The target was a DsrE family protein from Marinomonas mediterranea, with this sequence: MQKTLILFSSSPYETTSAKEGLDLALVLGTFEQPVSLAFSGDGVSLLLEEQLPEKAQGKHLYKLLDGLEFYDIEEIYALEFDLELYSPKHAVWSGVTAVDENAWSKILREHSQIIRF

The starting design was an antibody Fv with a heavy chain (HC) and a light chain (LC): VH: DVQLQESGPSLVKPSQTLSLTCSVTGDSHNFLLLSWIRKFPGNRLEYMGYVNYSGGTYYNPSLKSRISITRDTSKNQYYLDLNSVTTEDTATYYCANGKQIYWGQGTLVTVSA VL: DIVLTQSPATLSVTPGNSVSLSCRASQSIGTYLHWYQQKSHESPRLLIKAASTRMSGIPSRFSGSGSGTDFTLSINSVETEDFGMYFCQQVNTLPPTFGGGTKLEIK

Computed backbone of the complex, before any changes:
Amino acid sequence: MQKTLILFSSSPYETTSAKEGLDLALVLGTFEQPVSLAFSGDGVSLLLEEQLPEKAQGKHLYKLLDGLEFYDIEEIYALEFDLELYSPKHAVWSGVTAVDENAWSKILREHSQIIRF
Amino acid sequence: DVQLQESGPSLVKPSQTLSLTCSVTGDSHNFLLLSWIRKFPGNRLEYMGYVNYSGGTYYNPSLKSRISITRDTSKNQYYLDLNSVTTEDTATYYCANGKQIYWGQGTLVTVSA
Amino acid sequence: DIVLTQSPATLSVTPGNSVSLSCRASQSIGTYLHWYQQKSHESPRLLIKAASTRMSGIPSRFSGSGSGTDFTLSINSVETEDFGMYFCQQVNTLPPTFGGGTKLEIK
């Protein structure tokens, strides 16, 4: 069975790649294909709730995360180190599992296909 | 509670464009991806395509350049356009969420001269 | 496109009896098959997703089984509200395709 991991490593405020990654995740979930999401580097900023007036763009993507469970997308990971660099100032989306580098490496090895955004 | 309702003309002439609207009320998280499906006389179902939250689309190759699916996020409405229709496009048209759990009531469109 | 063949086309049954409906795929689709019920003048209703997972609110008399190319929907002790059309749909390969349907009718 093909197991796909979609890796988010770029800031959603600087590129459109986060939207493209979420689009792929939704298609896979819609058609019952196994998919996991993983966030590292600047990609973890998608998981943070913004509190500023400029938040419409980021808040829009953040709110989409709550929809993932309706598509049976439940394996959602973030690299703990990167998440901790950002999290003191913002609430973190509750559906993500923070993992250390050993767990991170194991997760990546367990997926036969990794698509980076 | 989630509800979908199709609207549009019930009669379209051959060679014209069939245009339908799907209006959605309720929890929007279930509609990150919206599908159109049609049922022909004789109980044959055909998946037509989808539009997602960002405007990305998929179209059944059988419909190729004739189909367009769009959305208006401010109105929570979704649109189906099918160009150059023939009598073989006579069907009941449904909108449904991506996983096809919630369906509209369906609207019969007859293509006749 | 993946072709789904449903059999029988029509199934006449006395309420209280049990039935099995068949769906056969032209190639392997894993377990990526849905079952729908459609009664007269209603929209399709998703009964079973992914070959065997019964949707919330669906009576336990409905069950699904199979993988690969051969799939079965079973209805134990058919009730009068169960009469209507039943469709399978594969979701393994785009475009998602439907079977031709089985009509379940009162004997």
């Amino acid at each position: 069975m093909q197991k796909t991991l979609i890796l988010f490593s770029s800031s959603p405020y600087e590129t459109t790649s986060a939207k493209e990654g979420l689009d792929l995740a939704l298609v896979l979930g819609t058609f019952e294909q196994p998919v996991s999401l993983a966030f590292s580097g600047d990609g973890v900023s998608l998981l943070l709730e913004e509190q500023l007036p400029e938040k419409a763009q980021g808040k829009h993507l953040y709110k989409l995360l709550d929809g993932l469970e309706f598509y049976d997308i439940e394996e959602i990971y973030a690299l703990e180190f990167d998440l901790e660099l950002y999290s003191p100032k913002h609430a973190v989306w509750s559906g993500v599992t923070a993992v250390d580098e050993n767990a991170w490496s194991k997760i990546l090895r367990e997926h036969s296909q990794i698509i980076r955004f | 509670d989630v509800q979908l309702q199709e609207s549009g003309p019930s009669l379209v002439k051959p060679s014209q464009t069939l245009s339908l609207t799907c209006s959605v009320t309720g929890d929007s998280h279930n509609f990150l991806l919206l599908s159109w499906i049609r049922k022909f006389p004789g109980n044959r179902l055909e998946y037509m395509g989808y539009v997602n939250y960002s405007g990305g689309t998929y179209y059944n190759p059988s419909l190729k350049s004739r189909i367009s699916i769009t959305r208006d996020t401010s109105k929570n409405q979704y649109y189906l356009d099918l160009n150059s229709v023939t009598t073989e496009d006579t069907a009941t048209y449904y909108c449904a969420n991506g996983k096809q759990i919630y369906w509209g009531q369906g609207t019969l469109v007859t293509v006749s001269a | 496109d993946i072709v789904l063949t449903q059999s029988p086309a029509t199934l006449s049954v006395t309420p209280g009896n049990s039935v099995s409906l068949s769906c056969r795929a032209s190639q392997s689709i894993g377990t990526y098959l849905h079952w729908y019920q459609q009664k007269s003048h209603e929209s399709p209703r998703l009964l079973i997703k992914a070959a065997s997972t019964r949707m919330s609110g669906i009576p336990s008399r409905f069950s699904g089984s199979g993988s690969g190319t051969d799939f079965t929907l079973s209805i134990n002790s058919v009730e009068t509200e169960d009469f209507g059309m039943y469709f399978c749909q594969q979701v393994n390969t785009l475009p998602p395709t439907f079977g031709g349907g089985t009509k379940l009718e009162i004997k």

Residues are numbered sequentially along each chain, and those without an HC or LC label belong to the target. The site lay mostly on helices, where Leu26, Val27, Phe31, Leu64, Phe70 and Tyr71 offered a nonpolar surface. Lys19, Asp23 and Lys63 added charge, as did the loop residues Glu32 and Asp72. All structures and binding outcomes here were computed, and none was measured.

The first trial changed HC tyrosine 53 to valine. This CDR-H2 tyrosine had packed against Asp23, Leu26 and Leu64, with hydrogen bonds to Asp23 and the Lys19 backbone. The variant was predicted to bind worse than the starting design. It had no reliable pose, but valine may have been too short to cover the leucines.

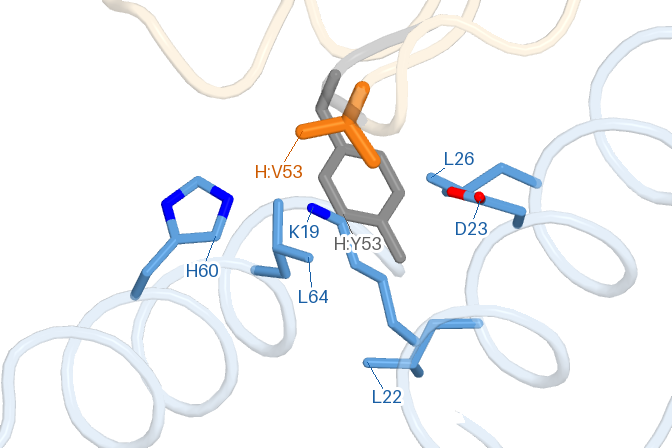
HC tyrosine 53 to valine near Lys19, Asp23, Leu26 and Leu64, with the old side chain gray, the new one orange and target residues blue. The close-ups each come from a single predicted structure, whose polar contacts are dashed; the text goes by what most predictions agree on, which may be fewer bonds.

Trial 2 changed LC valine 91 to tyrosine, in CDR-L3, where the valine had rested on Phe31. Predicted binding was weaker, and the complex could not be modelled with confidence. A large ring may have crowded the space beside Phe31.

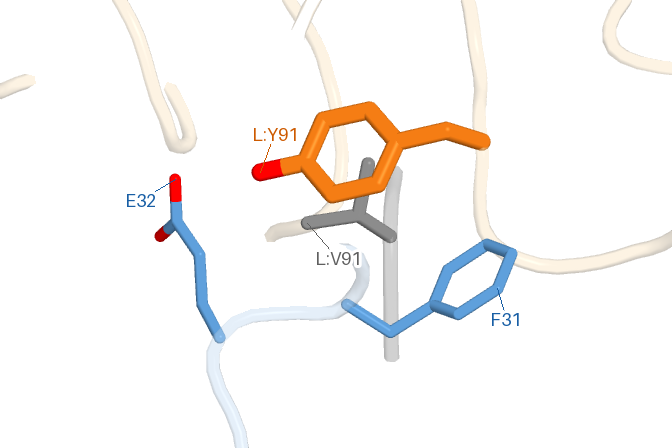
LC valine 91 to tyrosine, with Phe31 and Glu32.

Trial 3 paired HC leucine 32 to valine with LC valine 91 to aspartate. HC Leu32, in CDR-H1, had touched Leu26, Gly67 and Tyr71, hydrogen-bonding to the last through its backbone, while LC Val91 had met Phe31. The pair was inferior by the score and gave no dependable structure. Either a shorter nonpolar side chain or a charge against Phe31 could have been responsible.

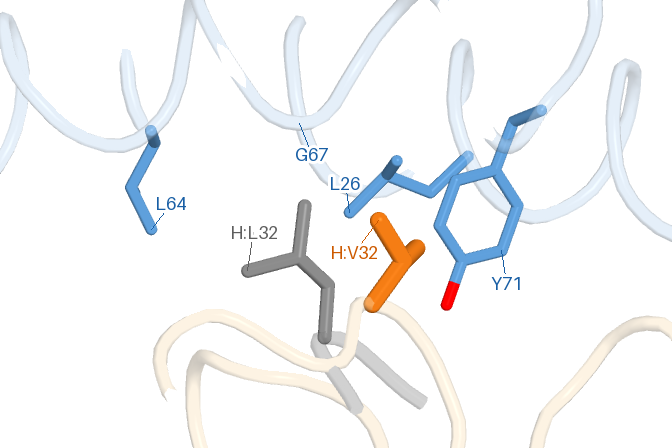
HC leucine 32 to valine, laid onto the earlier design's pose, with Leu26, Leu64, Gly67 and Tyr71.

In trial 4, LC tyrosine 32 to isoleucine came with LC proline 96 to lysine. The tyrosine, in CDR-L1, had lain against Glu32, and the proline, in CDR-L3, against Phe31. This variant was predicted to bind more weakly, and its placement was uncertain. Losing the flat ring or putting a charge on a nonpolar patch might explain it. The starting design remained the working design.

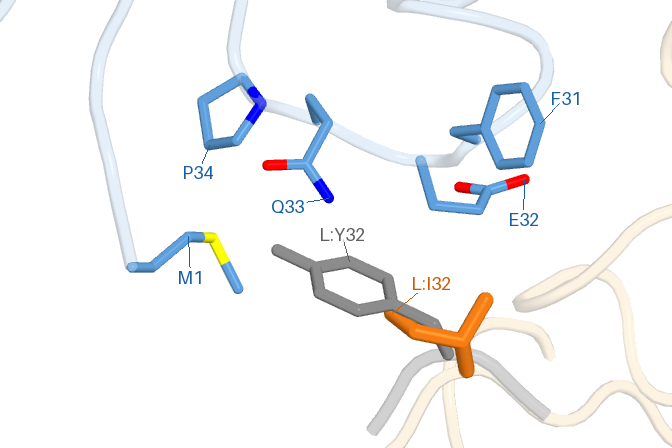
LC tyrosine 32 to isoleucine, with Met1, Phe31, Glu32 and Gln33.

Trial 5 combined HC asparagine 30 to leucine, in CDR-H1, with LC tyrosine 32 to phenylalanine. The old residues had touched Phe70 and Glu32, respectively. The result was predicted to bind far better and became the working design. HC Leu30 stayed on Phe70 and added a backbone hydrogen bond to Tyr71, while LC Phe32 reached Met1 as well as Glu32. HC His29 also gained a backbone bond to Tyr71, HC Leu33 traded its own for packing on Val27 and Thr30, and HC Asn52 lost its bond to Asp23. Leucine plausibly suited the Phe70 ring better than an amide did, though neither substitution was tested alone.

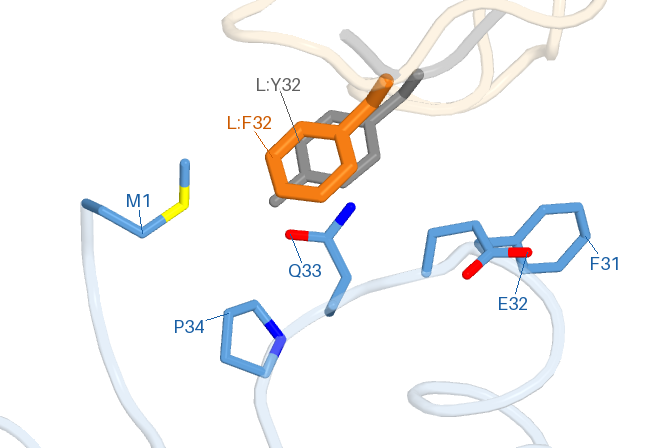
LC tyrosine 32 to phenylalanine, with Met1, Glu32 and Gln33.

Trial 6 made HC serine 54 to glycine and LC proline 96 to leucine. The serine had touched Lys19 and hydrogen-bonded to Asp23, and the proline had sat on Phe31. The pair was predicted to bind worse. LC Leu96 still met Phe31, but HC Gly54 made only a backbone bond to Lys19. HC His29 lost its bond to the Lys63 backbone, although other HC residues picked up Lys63. Removing the hydroxyl that paired with Asp23 was one possible cost.

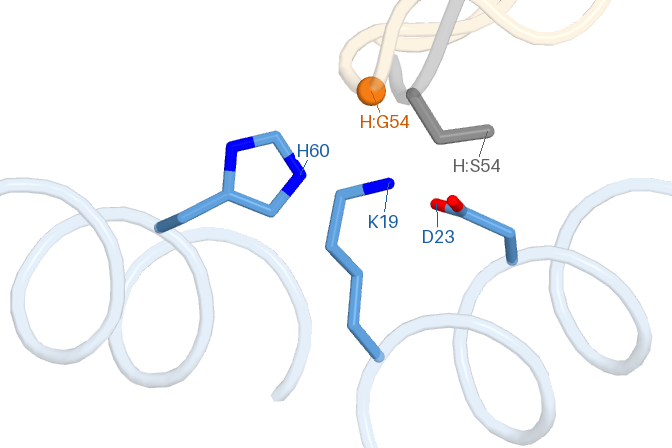
HC serine 54 to glycine, with Lys19 and Asp23.

Trial 7 joined HC leucine 32 to tryptophan with HC lysine 99 to threonine. The leucine had nestled among Leu26, Leu64 and Tyr71. The CDR-H3 lysine had formed salt bridges with Glu32 and Asp72, bonded to the Gly29 backbone and leaned on Thr30 and Tyr71. Binding was predicted to be far weaker, with no trustworthy pose. Threonine could not supply the charge, and tryptophan may have overfilled a leucine-sized space.

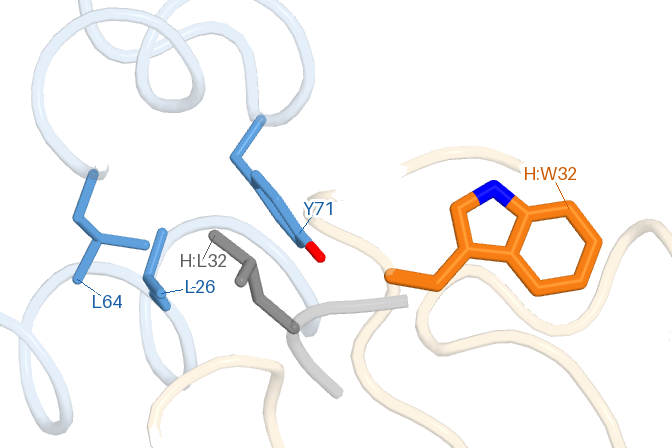
HC leucine 32 to tryptophan, with Leu26, Leu64 and Tyr71.

Trial 8 changed HC leucine 33 to tyrosine and HC tyrosine 50 to phenylalanine. Both old residues had contacted Val27, with the leucine also on Thr30 and the tyrosine on Phe31. By the score this variant was far inferior, and it yielded no convincing complex. Extra bulk against the helix was a plausible cause, although the lost hydroxyl could also have mattered.

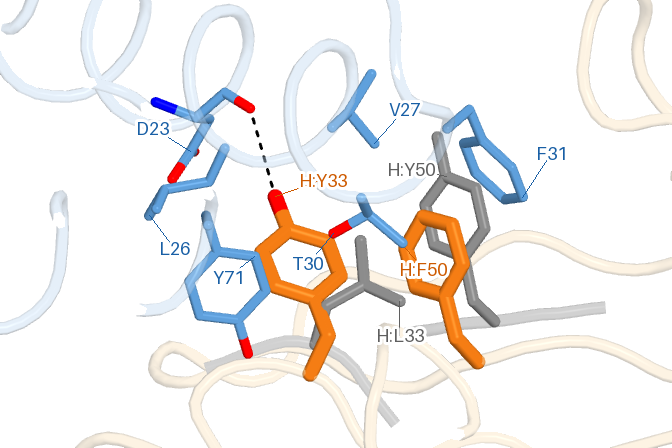
HC leucine 33 to tyrosine and HC tyrosine 50 to phenylalanine, with Val27, Thr30 and Phe31.

Trial 9 introduced HC tyrosine 53 to isoleucine and LC valine 91 to isoleucine. In the working design, the tyrosine had packed only on Leu64, while the valine had touched Phe31 and made a backbone bond to Gln33. The variant was predicted to bind more tightly, so both substitutions were carried forward. HC Ile53 contacted Leu22, Asp23, Leu26 and Leu64, with a backbone bond to Asp23, and LC Ile91 covered Phe31 and Glu32. HC Asn52 also bonded to the Asp23 backbone. Isoleucine may have offered reach that valine lacked without the bulk of tyrosine, but the earlier variants had a different background, and the credit here could not be divided.

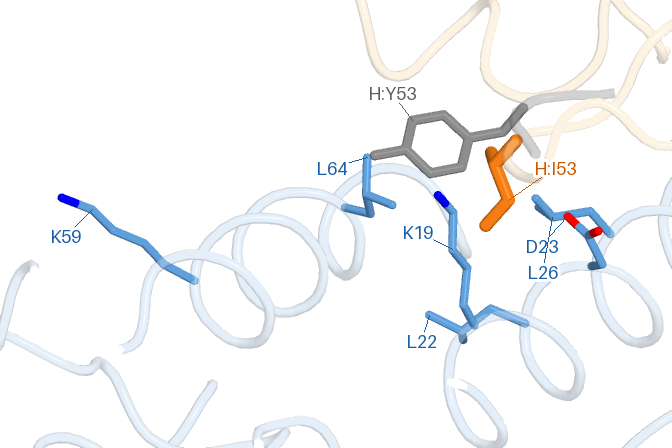
HC tyrosine 53 to isoleucine, with Leu22, Asp23, Leu26 and Leu64.

In trial 10, HC glycine 98 to proline, in CDR-H3, accompanied LC phenylalanine 32 to leucine. The glycine had only grazed Thr30 and Tyr71, whereas the phenylalanine had packed on Met1, Glu32 and Gln33. The prediction was for worse binding. HC Pro98 settled against Thr30 and Tyr71, but LC Leu32 merely brushed the target, and HC His29 lost its hold on Lys63, Leu64 and Gly67. As in trial 4, LC position 32 may have needed a ring, though proline could also have strained its loop.

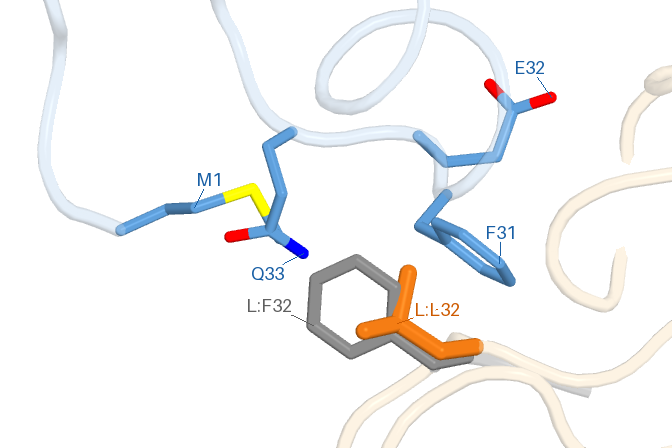
LC phenylalanine 32 to leucine, with Met1, Phe31, Glu32 and Gln33.

Trial 11 changed HC phenylalanine 31 to serine, at a CDR-H1 position that had scarcely met Tyr71. It was predicted to bind far more weakly. The serine was just as marginal, so direct contacts did not explain the drop. Elsewhere, the HC Leu30 bond to Tyr71, the HC Asn52 bond to Asp23 and the LC Phe32 contact with Gln33 disappeared. The ring may have supported the shape of the binding loops.

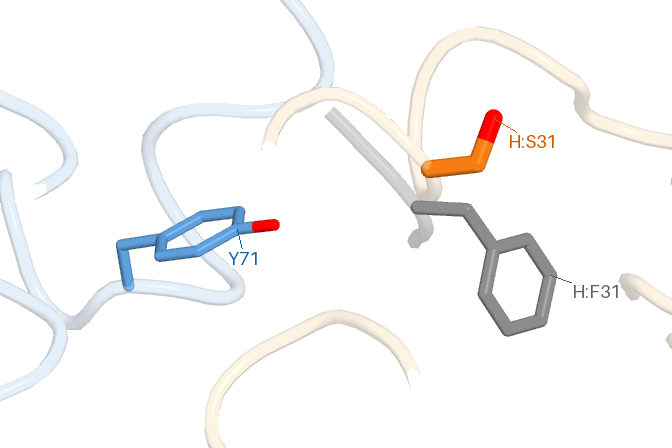
HC phenylalanine 31 to serine, with Tyr71.

Trial 12 tested HC leucine 33 to tryptophan with LC proline 96 to methionine. The leucine had rested on Val27, with a backbone bond to Tyr71, and the proline on Phe31. The pair proved far inferior by the score and could not be placed reliably. Together with trial 8, this suggested little room for a ring at HC position 33, although both trials carried a second substitution.

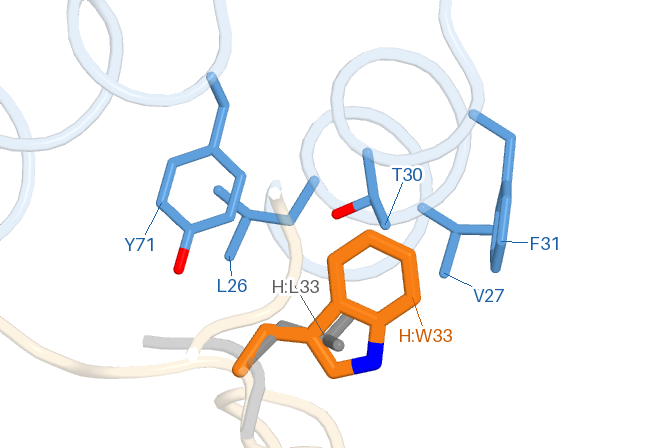
HC leucine 33 to tryptophan, laid onto the earlier design's pose, with Val27, Thr30, Phe31 and Tyr71.

Trial 13 changed HC asparagine 52 to leucine. This CDR-H2 asparagine had touched Asp23 and hydrogen-bonded to its backbone. The variant was predicted to bind better and became the working design. HC Leu52 spread across Asp23, Leu26 and Val27, and the added nonpolar packing probably outweighed the lost bond. HC Asp27 also reached Phe70 and HC His29 bonded to Tyr71, while HC Leu33 gave up its bond to Tyr71 and HC Ile53 left Leu22.

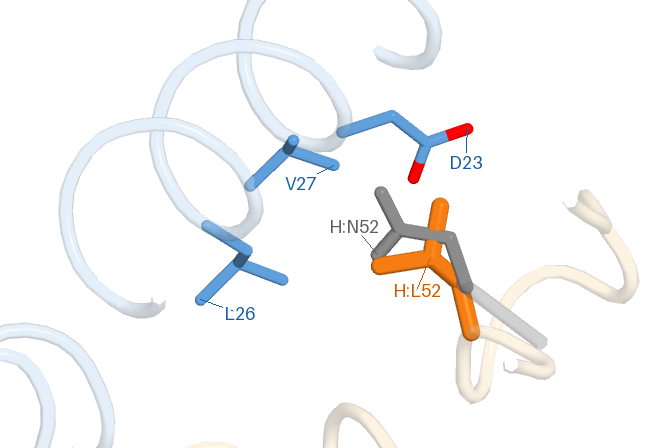
HC asparagine 52 to leucine, with Asp23, Leu26 and Val27.

Trial 14 combined HC histidine 29 to valine with HC glycine 98 to proline. The histidine had lain along Asp66, Gly67 and Phe70, bonding to the Lys63 backbone and, through its own backbone, to Tyr71. The glycine had just skimmed Thr30. Predicted binding was far worse. HC Val29 retained only Gly67, HC Pro98 met Tyr71, and HC Asp27 left Phe70. Valine lacked the reach and polar ring of histidine, a likely cost, though proline may have contributed.

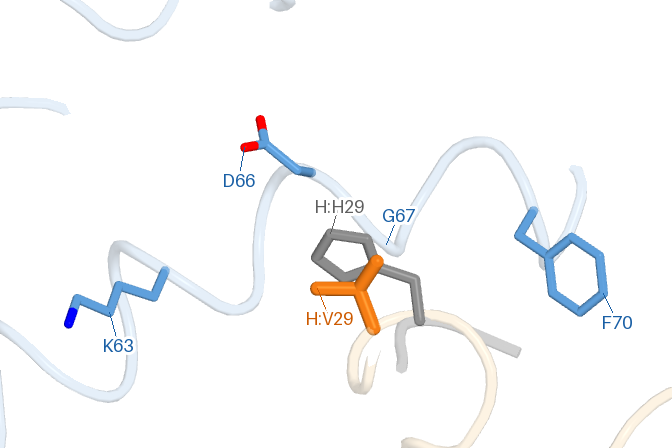
HC histidine 29 to valine, with Lys63, Asp66, Gly67 and Phe70.

Trial 15 changed HC glycine 98 to glutamate, again at the point of faint contact with Thr30. This variant was predicted to bind far more weakly. HC Glu98 packed on Thr30, but HC Asp27 lost Phe70, and a backbone bond to Tyr71 shifted from HC His29 to HC Leu33. Since both proline variants had also fared worse, the loop may have depended on the small size or flexibility of glycine.

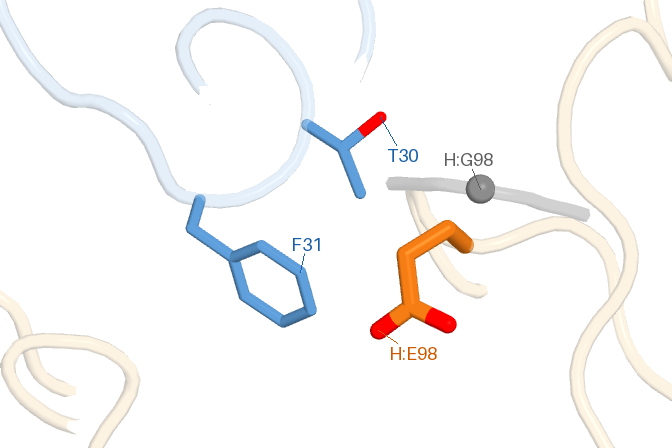
HC glycine 98 to glutamate, with Thr30 and Phe31.

The best design overall came from trial 13 and carried HC Leu30, HC Leu52, HC Ile53, LC Phe32 and LC Ile91. It had a confidently modelled interface and was predicted to bind far better than the start. Its sequence was: VH: DVQLQESGPSLVKPSQTLSLTCSVTGDSHLFLLLSWIRKFPGNRLEYMGYVLISGGTYYNPSLKSRISITRDTSKNQYYLDLNSVTTEDTATYYCANGKQIYWGQGTLVTVSA VL: DIVLTQSPATLSVTPGNSVSLSCRASQSIGTFLHWYQQKSHESPRLLIKAASTRMSGIPSRFSGSGSGTDFTLSINSVETEDFGMYFCQQINTLPPTFGGGTKLEIK

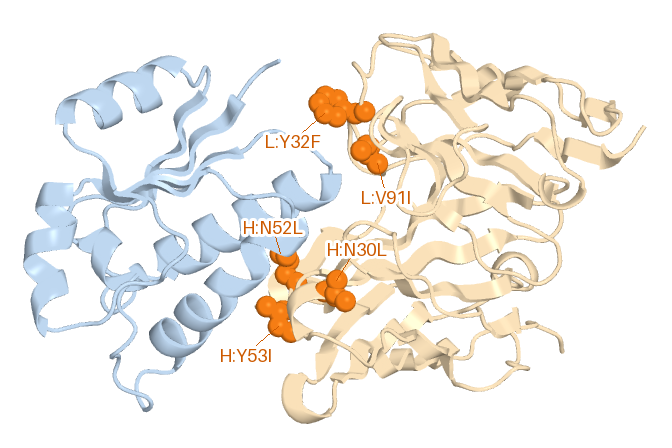
The whole final complex, with the target pale blue, the binder pale orange and side chains that differ from the start as orange spheres.

For this target, the predictions favored medium-sized aliphatic side chains on the nonpolar helical surface. These were HC Leu30 on Phe70, HC Leu32 among Leu26, Leu64 and Tyr71, HC Leu33 on Val27, HC Leu52 on Leu26 and Val27, and HC Ile53 on Leu64. HC Tyr50, LC Ile91, LC Leu94 and LC Pro96 surrounded Phe31, and a ring was preferred at LC position 32 beside Glu32. Of the introduced residues, only HC Leu52 was tested alone.

The favored design also kept polar partners: HC His29 for the Lys63 backbone, HC Ser54 for Asp23, and the positive charges of HC Lys99 and framework LC Lys49 for Glu32 and Asp72. Though the evidence often came from paired substitutions, the predictions argued against large rings at HC positions 32 and 33 or LC position 91, valine at HC positions 29, 32 or 53, and charges against Phe31. They also favored keeping HC Phe31 and HC Gly98, however little those residues touched the target.